The starting design was a 126-residue nanobody that met its target, a predicted transcriptional regulator from Gammaproteobacteria, with all three CDR loops and part of its framework. The structures and binding effects described here all came from computation, and none was measured in an experiment.

Target sequence: MTTARIGVMPEHMIRRRMLAIAKGAYIPEPGEPKVWYASMKAASAVFSEENMNLLRIIDEKKPETVSELAELTGRAKSNLSVTLKNLEQKSLIRMVAGKGKAKKPVAMFTDVEIVISLAFERRFEALQVA

Starting nanobody: QVQLQESGGGLVQAGGSLRLSCAASGGISNIQLMAWFRQAPGKAREFAAGIIVESGTKDYEDSVKGRFTISRDNAKNTMYLQMNSLKPEDTAVYYCAAHGLVWDEEKGDFEDYIYWGKGTQVTVSS

Predicted structure:
Amino acid sequence: MTTARIGVMPEHMIRRRMLAIAKGAYIPEPGEPKVWYASMKAASAVFSEENMNLLRIIDEKKPETVSELAELTGRAKSNLSVTLKNLEQKSLIRMVAGKGKAKKPVAMFTDVEIVISLAFERRFEALQVA
Amino acid sequence: QVQLQESGGGLVQAGGSLRLSCAASGGISNIQLMAWFRQAPGKAREFAAGIIVESGTKDYEDSVKGRFTISRDNAKNTMYLQMNSLKPEDTAVYYCAAHGLVWDEEKGDFEDYIYWGKGTQVTVSS
Repeated sequence: MTTARIGVMPEHMIRRRMLAIAKGAYIPEPGEPKVWYASMKAASAVFSEENMNLLRIIDEKKPETVSELAELTGRAKSNLSVTLKNLEQKSLIRMVAGKGKAKKPVAMFTDVEIVISLAFERRFEALQVA
Repeated sequence: QVQLQESGGGLVQAGGSLRLSCAASGGISNIQLMAWFRQAPGKAREFAAGIIVESGTKDYEDSVKGRFTISRDNAKNTMYLQMNSLKPEDTAVYYCAAHGLVWDEEKGDFEDYIYWGKGTQVTVSS
């Protein structure tokens, strides 16, 4: 099982990094965080205790359906479906073929490292984007 | 798989206008930036304009700033490039691009990925 490294820095630096990558002006280093959030508040909304507990249950119990996960968590299936869609859009899970026609969640990772780094911020502030 | 389809290219006289479209399909998840690149004959492909998907913030290469306008219709999952005051040096194949992240199961990490369209020719005559 793998660790996701995610970064936090001001939005304008995230924007400069993305544009520089698209322009071919910047090549991310091996191990550099590839997912960046504009604040610790934004990151904590995604990596909340509730969401991390859900990922743990998905990884440990390996439910075959959303209904099984609903039973395991005591949550309404409709609310869970919305949560799972949001988590999939954020690449925390994948929804894959399960038994029959049902889809099942699979956790993409079990561990998260959050990076706040002045060195990265200085690097991205200095990027030539014009 | 993400698929990008450009349209709207063609031949136009200098000073004229064209509007390029890029339709995206195939389950676009984790795409963070969409952009137009162009490649003139004998030259490298270069950035022309880009738009951040979430915020709508736009960026332009200096030579097109003020003449080109990028926009995106979230409902139709379509990006546009309005090109005004066209010059012969704008002659190029214009490519739609989308940059995002894809989970690589073998590496256990995200990979940067750029999806490219097939390109549409823009020719500006003197």

Numbering runs sequentially along each chain rather than following an antibody scheme, and residues belong to the nanobody unless marked as the target's. Q32 and L33 of CDR1 lay against a helical patch formed by target M18, L19 and A22, with framework F37 and F47 against target K23. In CDR2, I52 and T57 rested on target R15, and D59 formed a salt bridge with target K23. CDR3 stretched from target I21 across target K34 to target R94 and M108. Each step mutated the incumbent, meaning the best design up to that point.

The first step, S55→G, was predicted to leave binding about the same. This CDR2 serine only grazed target E11, and glycine made no lasting contact, so there seemed to be little to lose in this background. The starting design remained the incumbent.

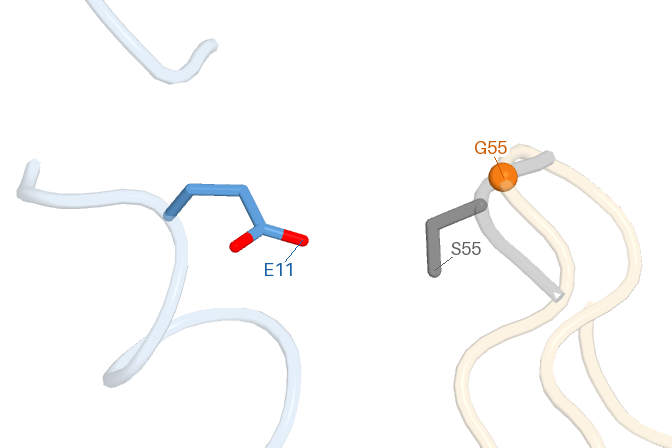
S55→G near target E11, with the old side chain in gray, the new residue in orange and the target's residues in blue. Throughout, dashed lines are the polar contacts of just the one model drawn; a bond that most other predictions lack is treated as absent in the text.

The CDR1 pair N30→R/Q32→L was predicted to improve binding and became the incumbent. N30 had only brushed target Q89 and S91, whereas the longer arginine made a hydrogen bond to target S91. Position 32 stayed against target M18, now with a hydrophobic side chain that plausibly suited methionine better. F37 lost its contact with target A22. Because the mutations came together, this step could not divide the credit.

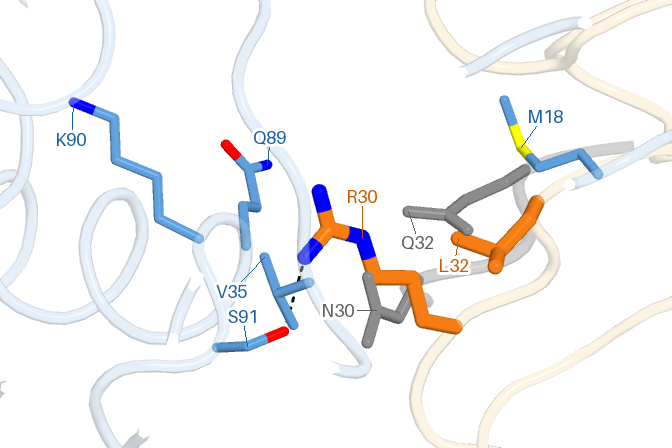
N30→R/Q32→L with target M18, Q89, K90 and S91.

D112→G was predicted to impair binding and was dropped. The CDR3 aspartate had formed a salt bridge with target K34, which glycine could not replace. Other contacts shifted too: R30 traded its hydrogen bond to target S91 for contact with target K90, and T57 moved from target R15 to target E11. The missing charge pair was the simplest explanation, although a more flexible loop may have contributed.

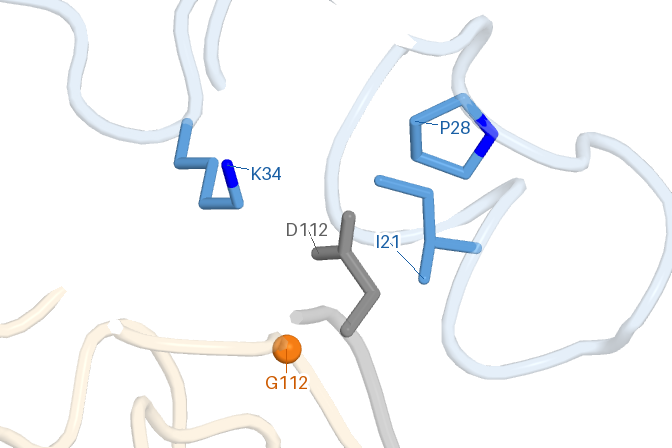
D112→G with target I21, P28 and K34.

With G108→I, also in CDR3, the prediction was impaired binding. The glycine had only skimmed target T2, and isoleucine found no stable partner. Elsewhere, D59 came off target L19 while new contacts appeared, including a salt bridge from E54 to target K90. These changes did not clearly explain the result, though a branched residue might have strained a loop shape that glycine allowed.

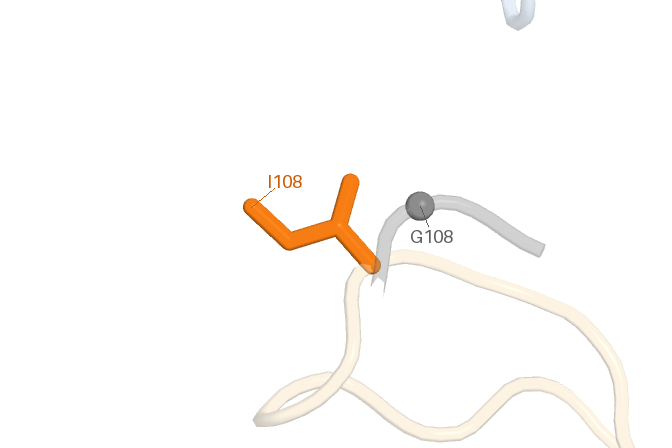
G108→I, with no target residue near enough to be drawn.

Next came H99→N, which was predicted to impair binding. The histidine in CDR3 had sat against target I21, while asparagine made only glancing contact with target M18, I21 and A22. The smaller amide probably could not cover this nonpolar surface as the ring had.

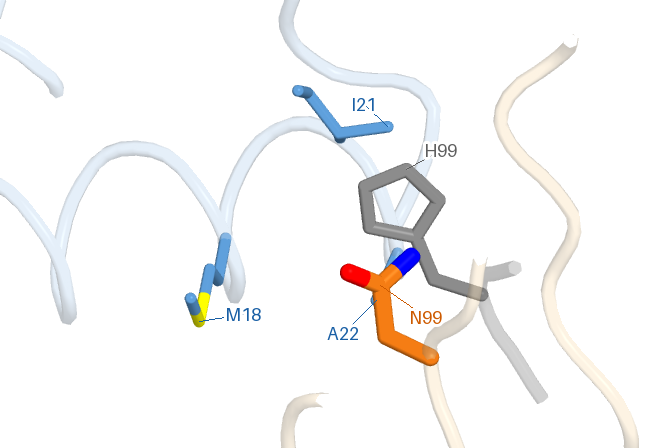
H99→N with target M18, I21 and A22.

L32→D was likewise predicted to impair binding. Leucine had rested on target M18, but aspartate hardly reached it, and a new contact between I114 and target A22 did not make up the difference. A carboxylate is costly to remove from water, and a methionine side chain likely offered little in return.

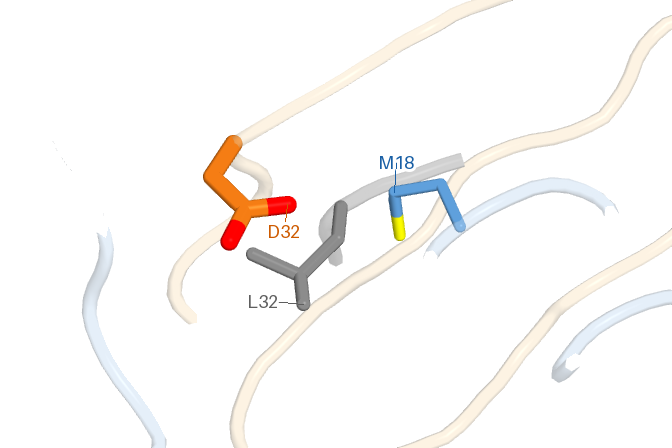
L32→D beside target M18.

The combination I52→T/D112→Q was predicted to impair binding, so the incumbent still carried only the two CDR1 mutations. Threonine kept position 52 against target R15 but lost target M18, as did L32. Glutamine at 112 still lay against target K34 without the salt bridge, and D109 paired with that lysine instead. Losing the charge at 112 was a reasonable suspect given D112→G, but this step alone could not separate the mutations.

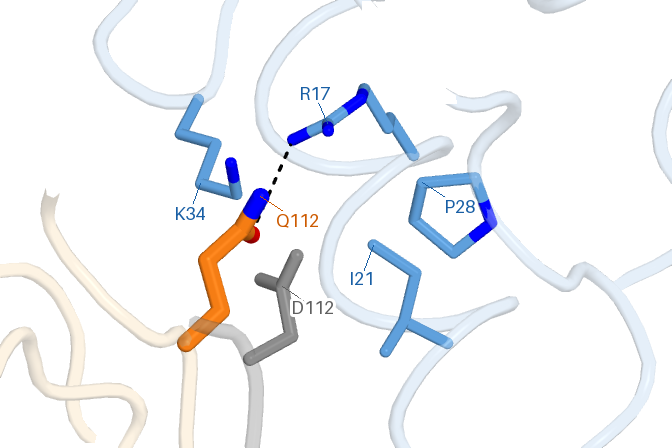
D112→Q with target R17, I21, P28 and K34.

F110→L was predicted to improve binding and was carried forward. The CDR3 phenylalanine had touched target K34, S91 and M108, with a backbone hydrogen bond to that lysine. Leucine kept only target M108 in this model, but neighboring E111 gained a salt bridge with target K34. The smaller side chain may have let the loop settle into a better charge pairing, even as its own contacts shrank.

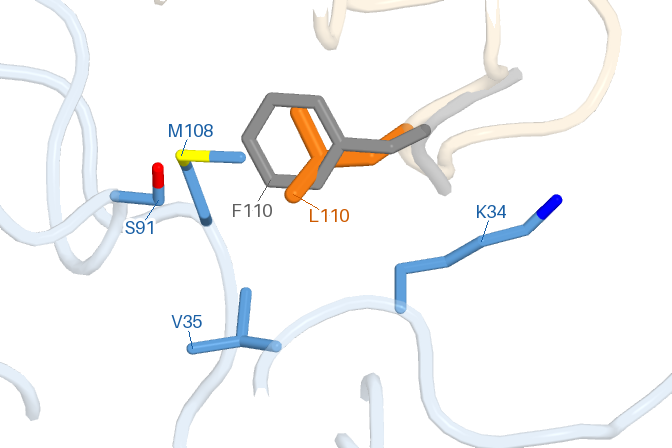
F110→L with target K34, V35, S91 and M108.

On that new incumbent, E105→Y was predicted to impair binding severely. The CDR3 glutamate had formed a salt bridge with target R94, on a strand, and tyrosine scarcely touched that arginine. Aromatic rings can stack on arginine, but this site appeared to need the negative charge.

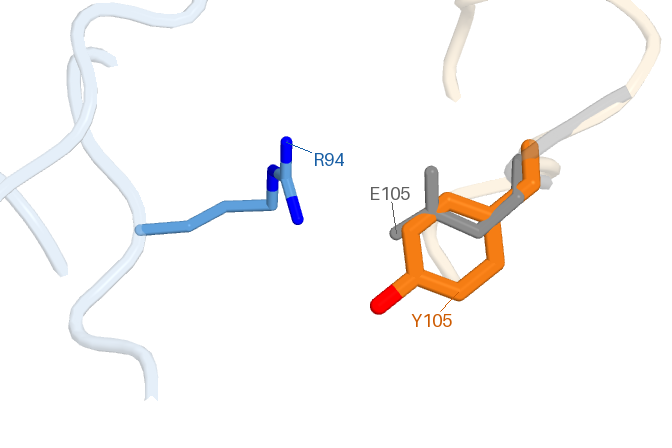
E105→Y beside target R94.

A large impairment was also predicted for L101→D. This CDR3 leucine had lain against target K34, and with aspartate the nanobody could not be placed on the target with confidence, leaving no new contacts to interpret. An acid near a lysine can look attractive, but much of a lysine side chain is hydrocarbon, and the leucine had probably supplied nonpolar packing that aspartate could not.

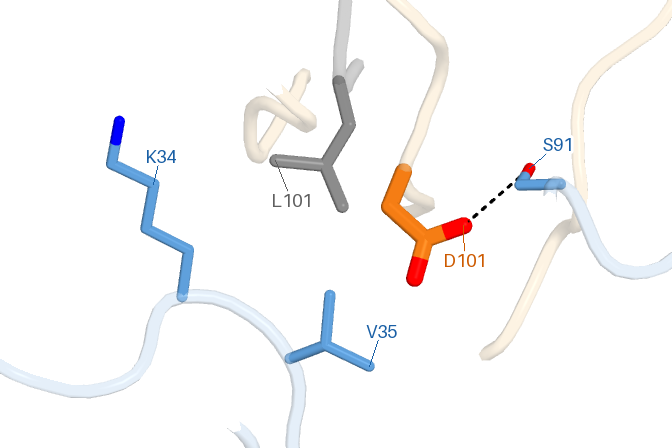
L101→D with target K34, V35 and S91.

Tried by itself, I52→T was predicted to improve binding, and it joined the incumbent. Threonine preserved the contacts with both target R15 and M18, while nearby S55 gained a hydrogen bond to target E11. A smaller, more polar residue may have helped CDR2 fit this charged end of the helix. The result also pointed toward D112→Q as the liability in the earlier pair, although position 110 had changed in between.

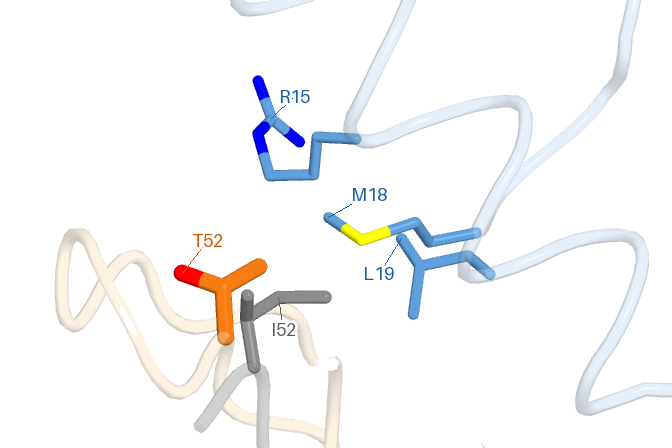
I52→T with target R15, M18 and L19.

K58→T/L110→Y was predicted to impair binding sharply. Position 58 in CDR2 had no persistent target contact before or after. L110, which in this incumbent touched both target K34 and M108, gave way to a tyrosine that lay against target S91 and hydrogen-bonded to its backbone. D112 also gained a salt bridge with target R17, but the new polar contacts evidently did not compensate.

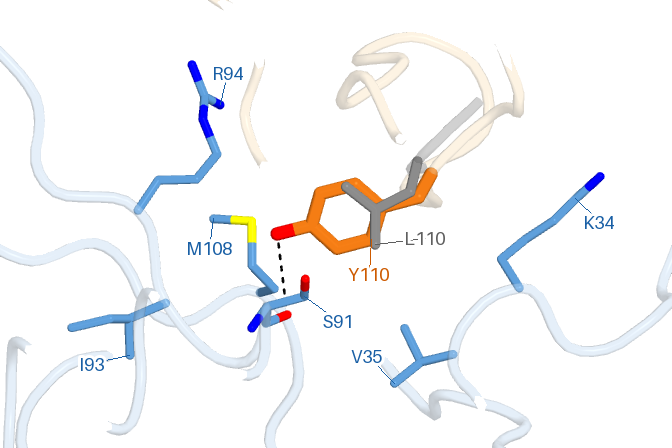
L110→Y, from the K58→T/L110→Y pair, with target K34, S91, R94 and M108.

L110→Y alone was also predicted to impair binding greatly, so the damage did not require K58→T. Tyrosine again left target K34 and M108, this time for target S91 and F109. D112 again paired with target R17, and R30 lost a hydrogen bond to the backbone of target K90. Together with F110→L, this suggested that an aromatic ring fitted the site less well than leucine did.

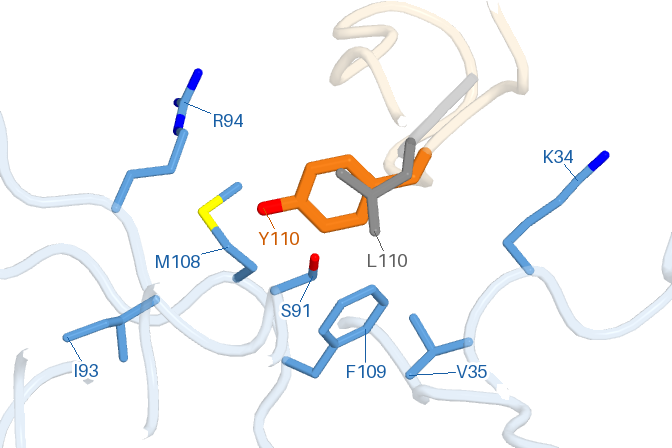
L110→Y with target K34, S91, M108 and F109.

For L110→Y/I114→V, binding was predicted to be impaired, though less severely. Tyrosine sat against target S91 and made a backbone hydrogen bond to target K34, while R30 again lost its bond to the backbone of target K90. Valine at 114 in CDR3 kept the contacts with target I21 and A22. It may have eased the fit of the tyrosine, but not enough to displace the incumbent.

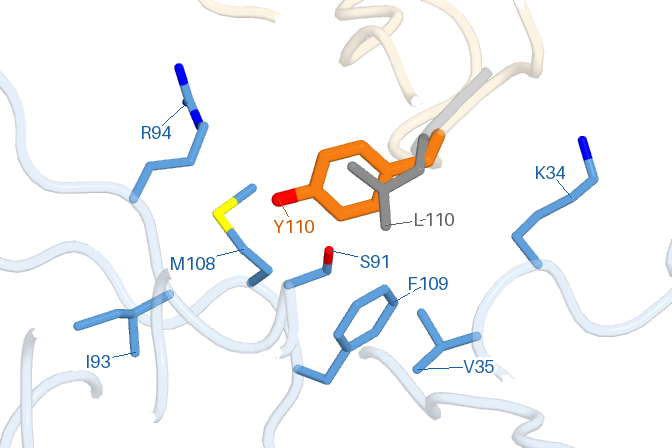
L110→Y, from the L110→Y/I114→V pair, with target K34, S91, M108 and F109.

L33→V/I114→L was predicted to impair binding. Position 33 kept target M18 but exchanged target L19 for A22, and position 114 kept target A22 but lost target I21. Further away, T52 came off target R15, D112 came off target I21, and H99 lost a hydrogen bond to the backbone of target M18. Neither mutation could be blamed alone, but the losses suggested that side-chain shape mattered along this helix as well as hydrophobicity.

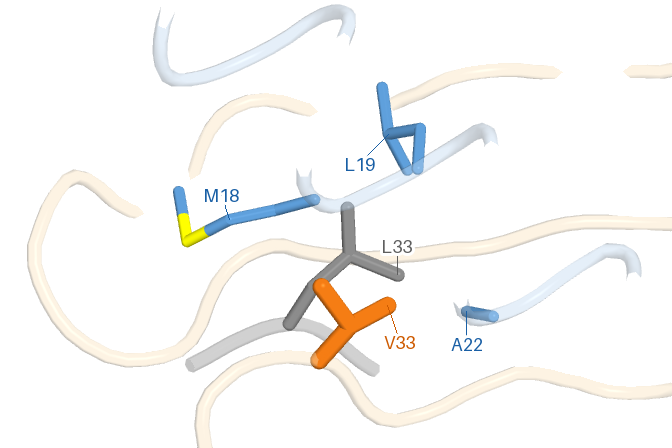
L33→V with target M18, L19 and A22.

R30→L was predicted to impair binding and was not kept. Arginine had lain along target K90 and hydrogen-bonded to both its backbone and target S91, whereas leucine only grazed target Q89 and S91. This single mutation supported a role for the arginine itself, probably through its reach and its hydrogen-bond donors.

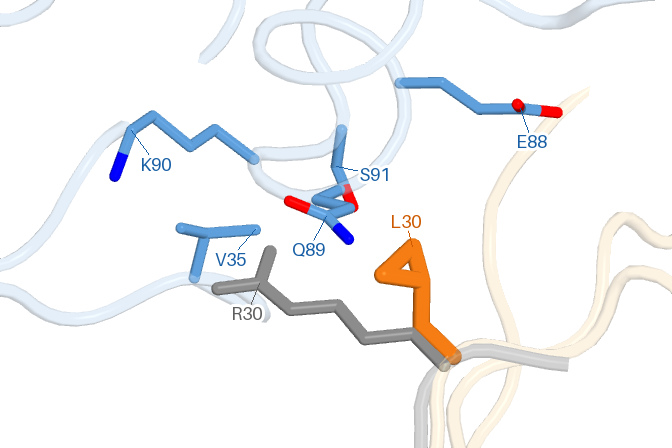
R30→L with target E88, Q89, K90 and S91.

The best design overall was therefore N30→R/Q32→L/I52→T/F110→L. It was predicted to bind far better than the starting nanobody, and its interface was modelled with confidence.

Final nanobody: QVQLQESGGGLVQAGGSLRLSCAASGGISRILLMAWFRQAPGKAREFAAGITVESGTKDYEDSVKGRFTISRDNAKNTMYLQMNSLKPEDTAVYYCAAHGLVWDEEKGDLEDYIYWGKGTQVTVSS

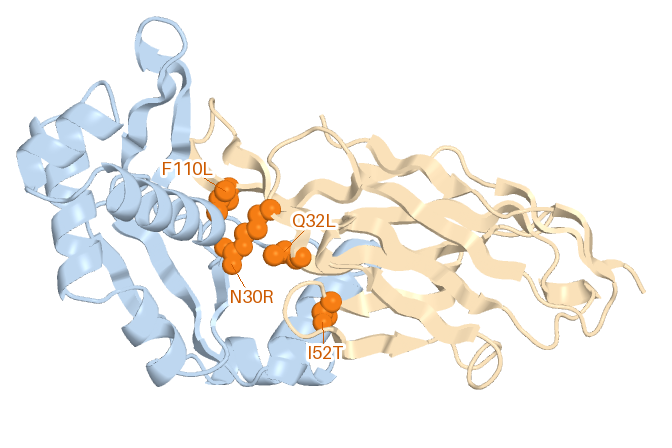
The whole final complex, with the target in pale blue, the nanobody in pale orange and the side chains that differ from the start as orange spheres.

Taken together, the predictions favored close, mostly nonpolar packing on the target helix bearing M18, L19, I21 and A22, supplied by L32, L33, I114 and the ring of H99, with F37 and F47 against target K23. Toward target E11 and R15 they favored the small, polar T52, accompanied by a hydrogen bond from S55 and a salt bridge from D59. At target K90 and S91 they preferred a long hydrogen-bond donor, R30.

In CDR3, the predictions favored leucines at 101 and 110 against target K34, with W103 and L110 covering target M108. Acidic residues completed that surface, with E105 paired to target R94 and both E111 and D112 paired to target K34. The changes to avoid, on these predictions, were removing the charge at 105 or 112, putting aspartate at the nonpolar positions 32 or 101, shortening the side chain at 30 or 99, reshaping 33 and 114 together, replacing G108 with a bulky branched residue, and placing an aromatic ring, especially tyrosine, at 110.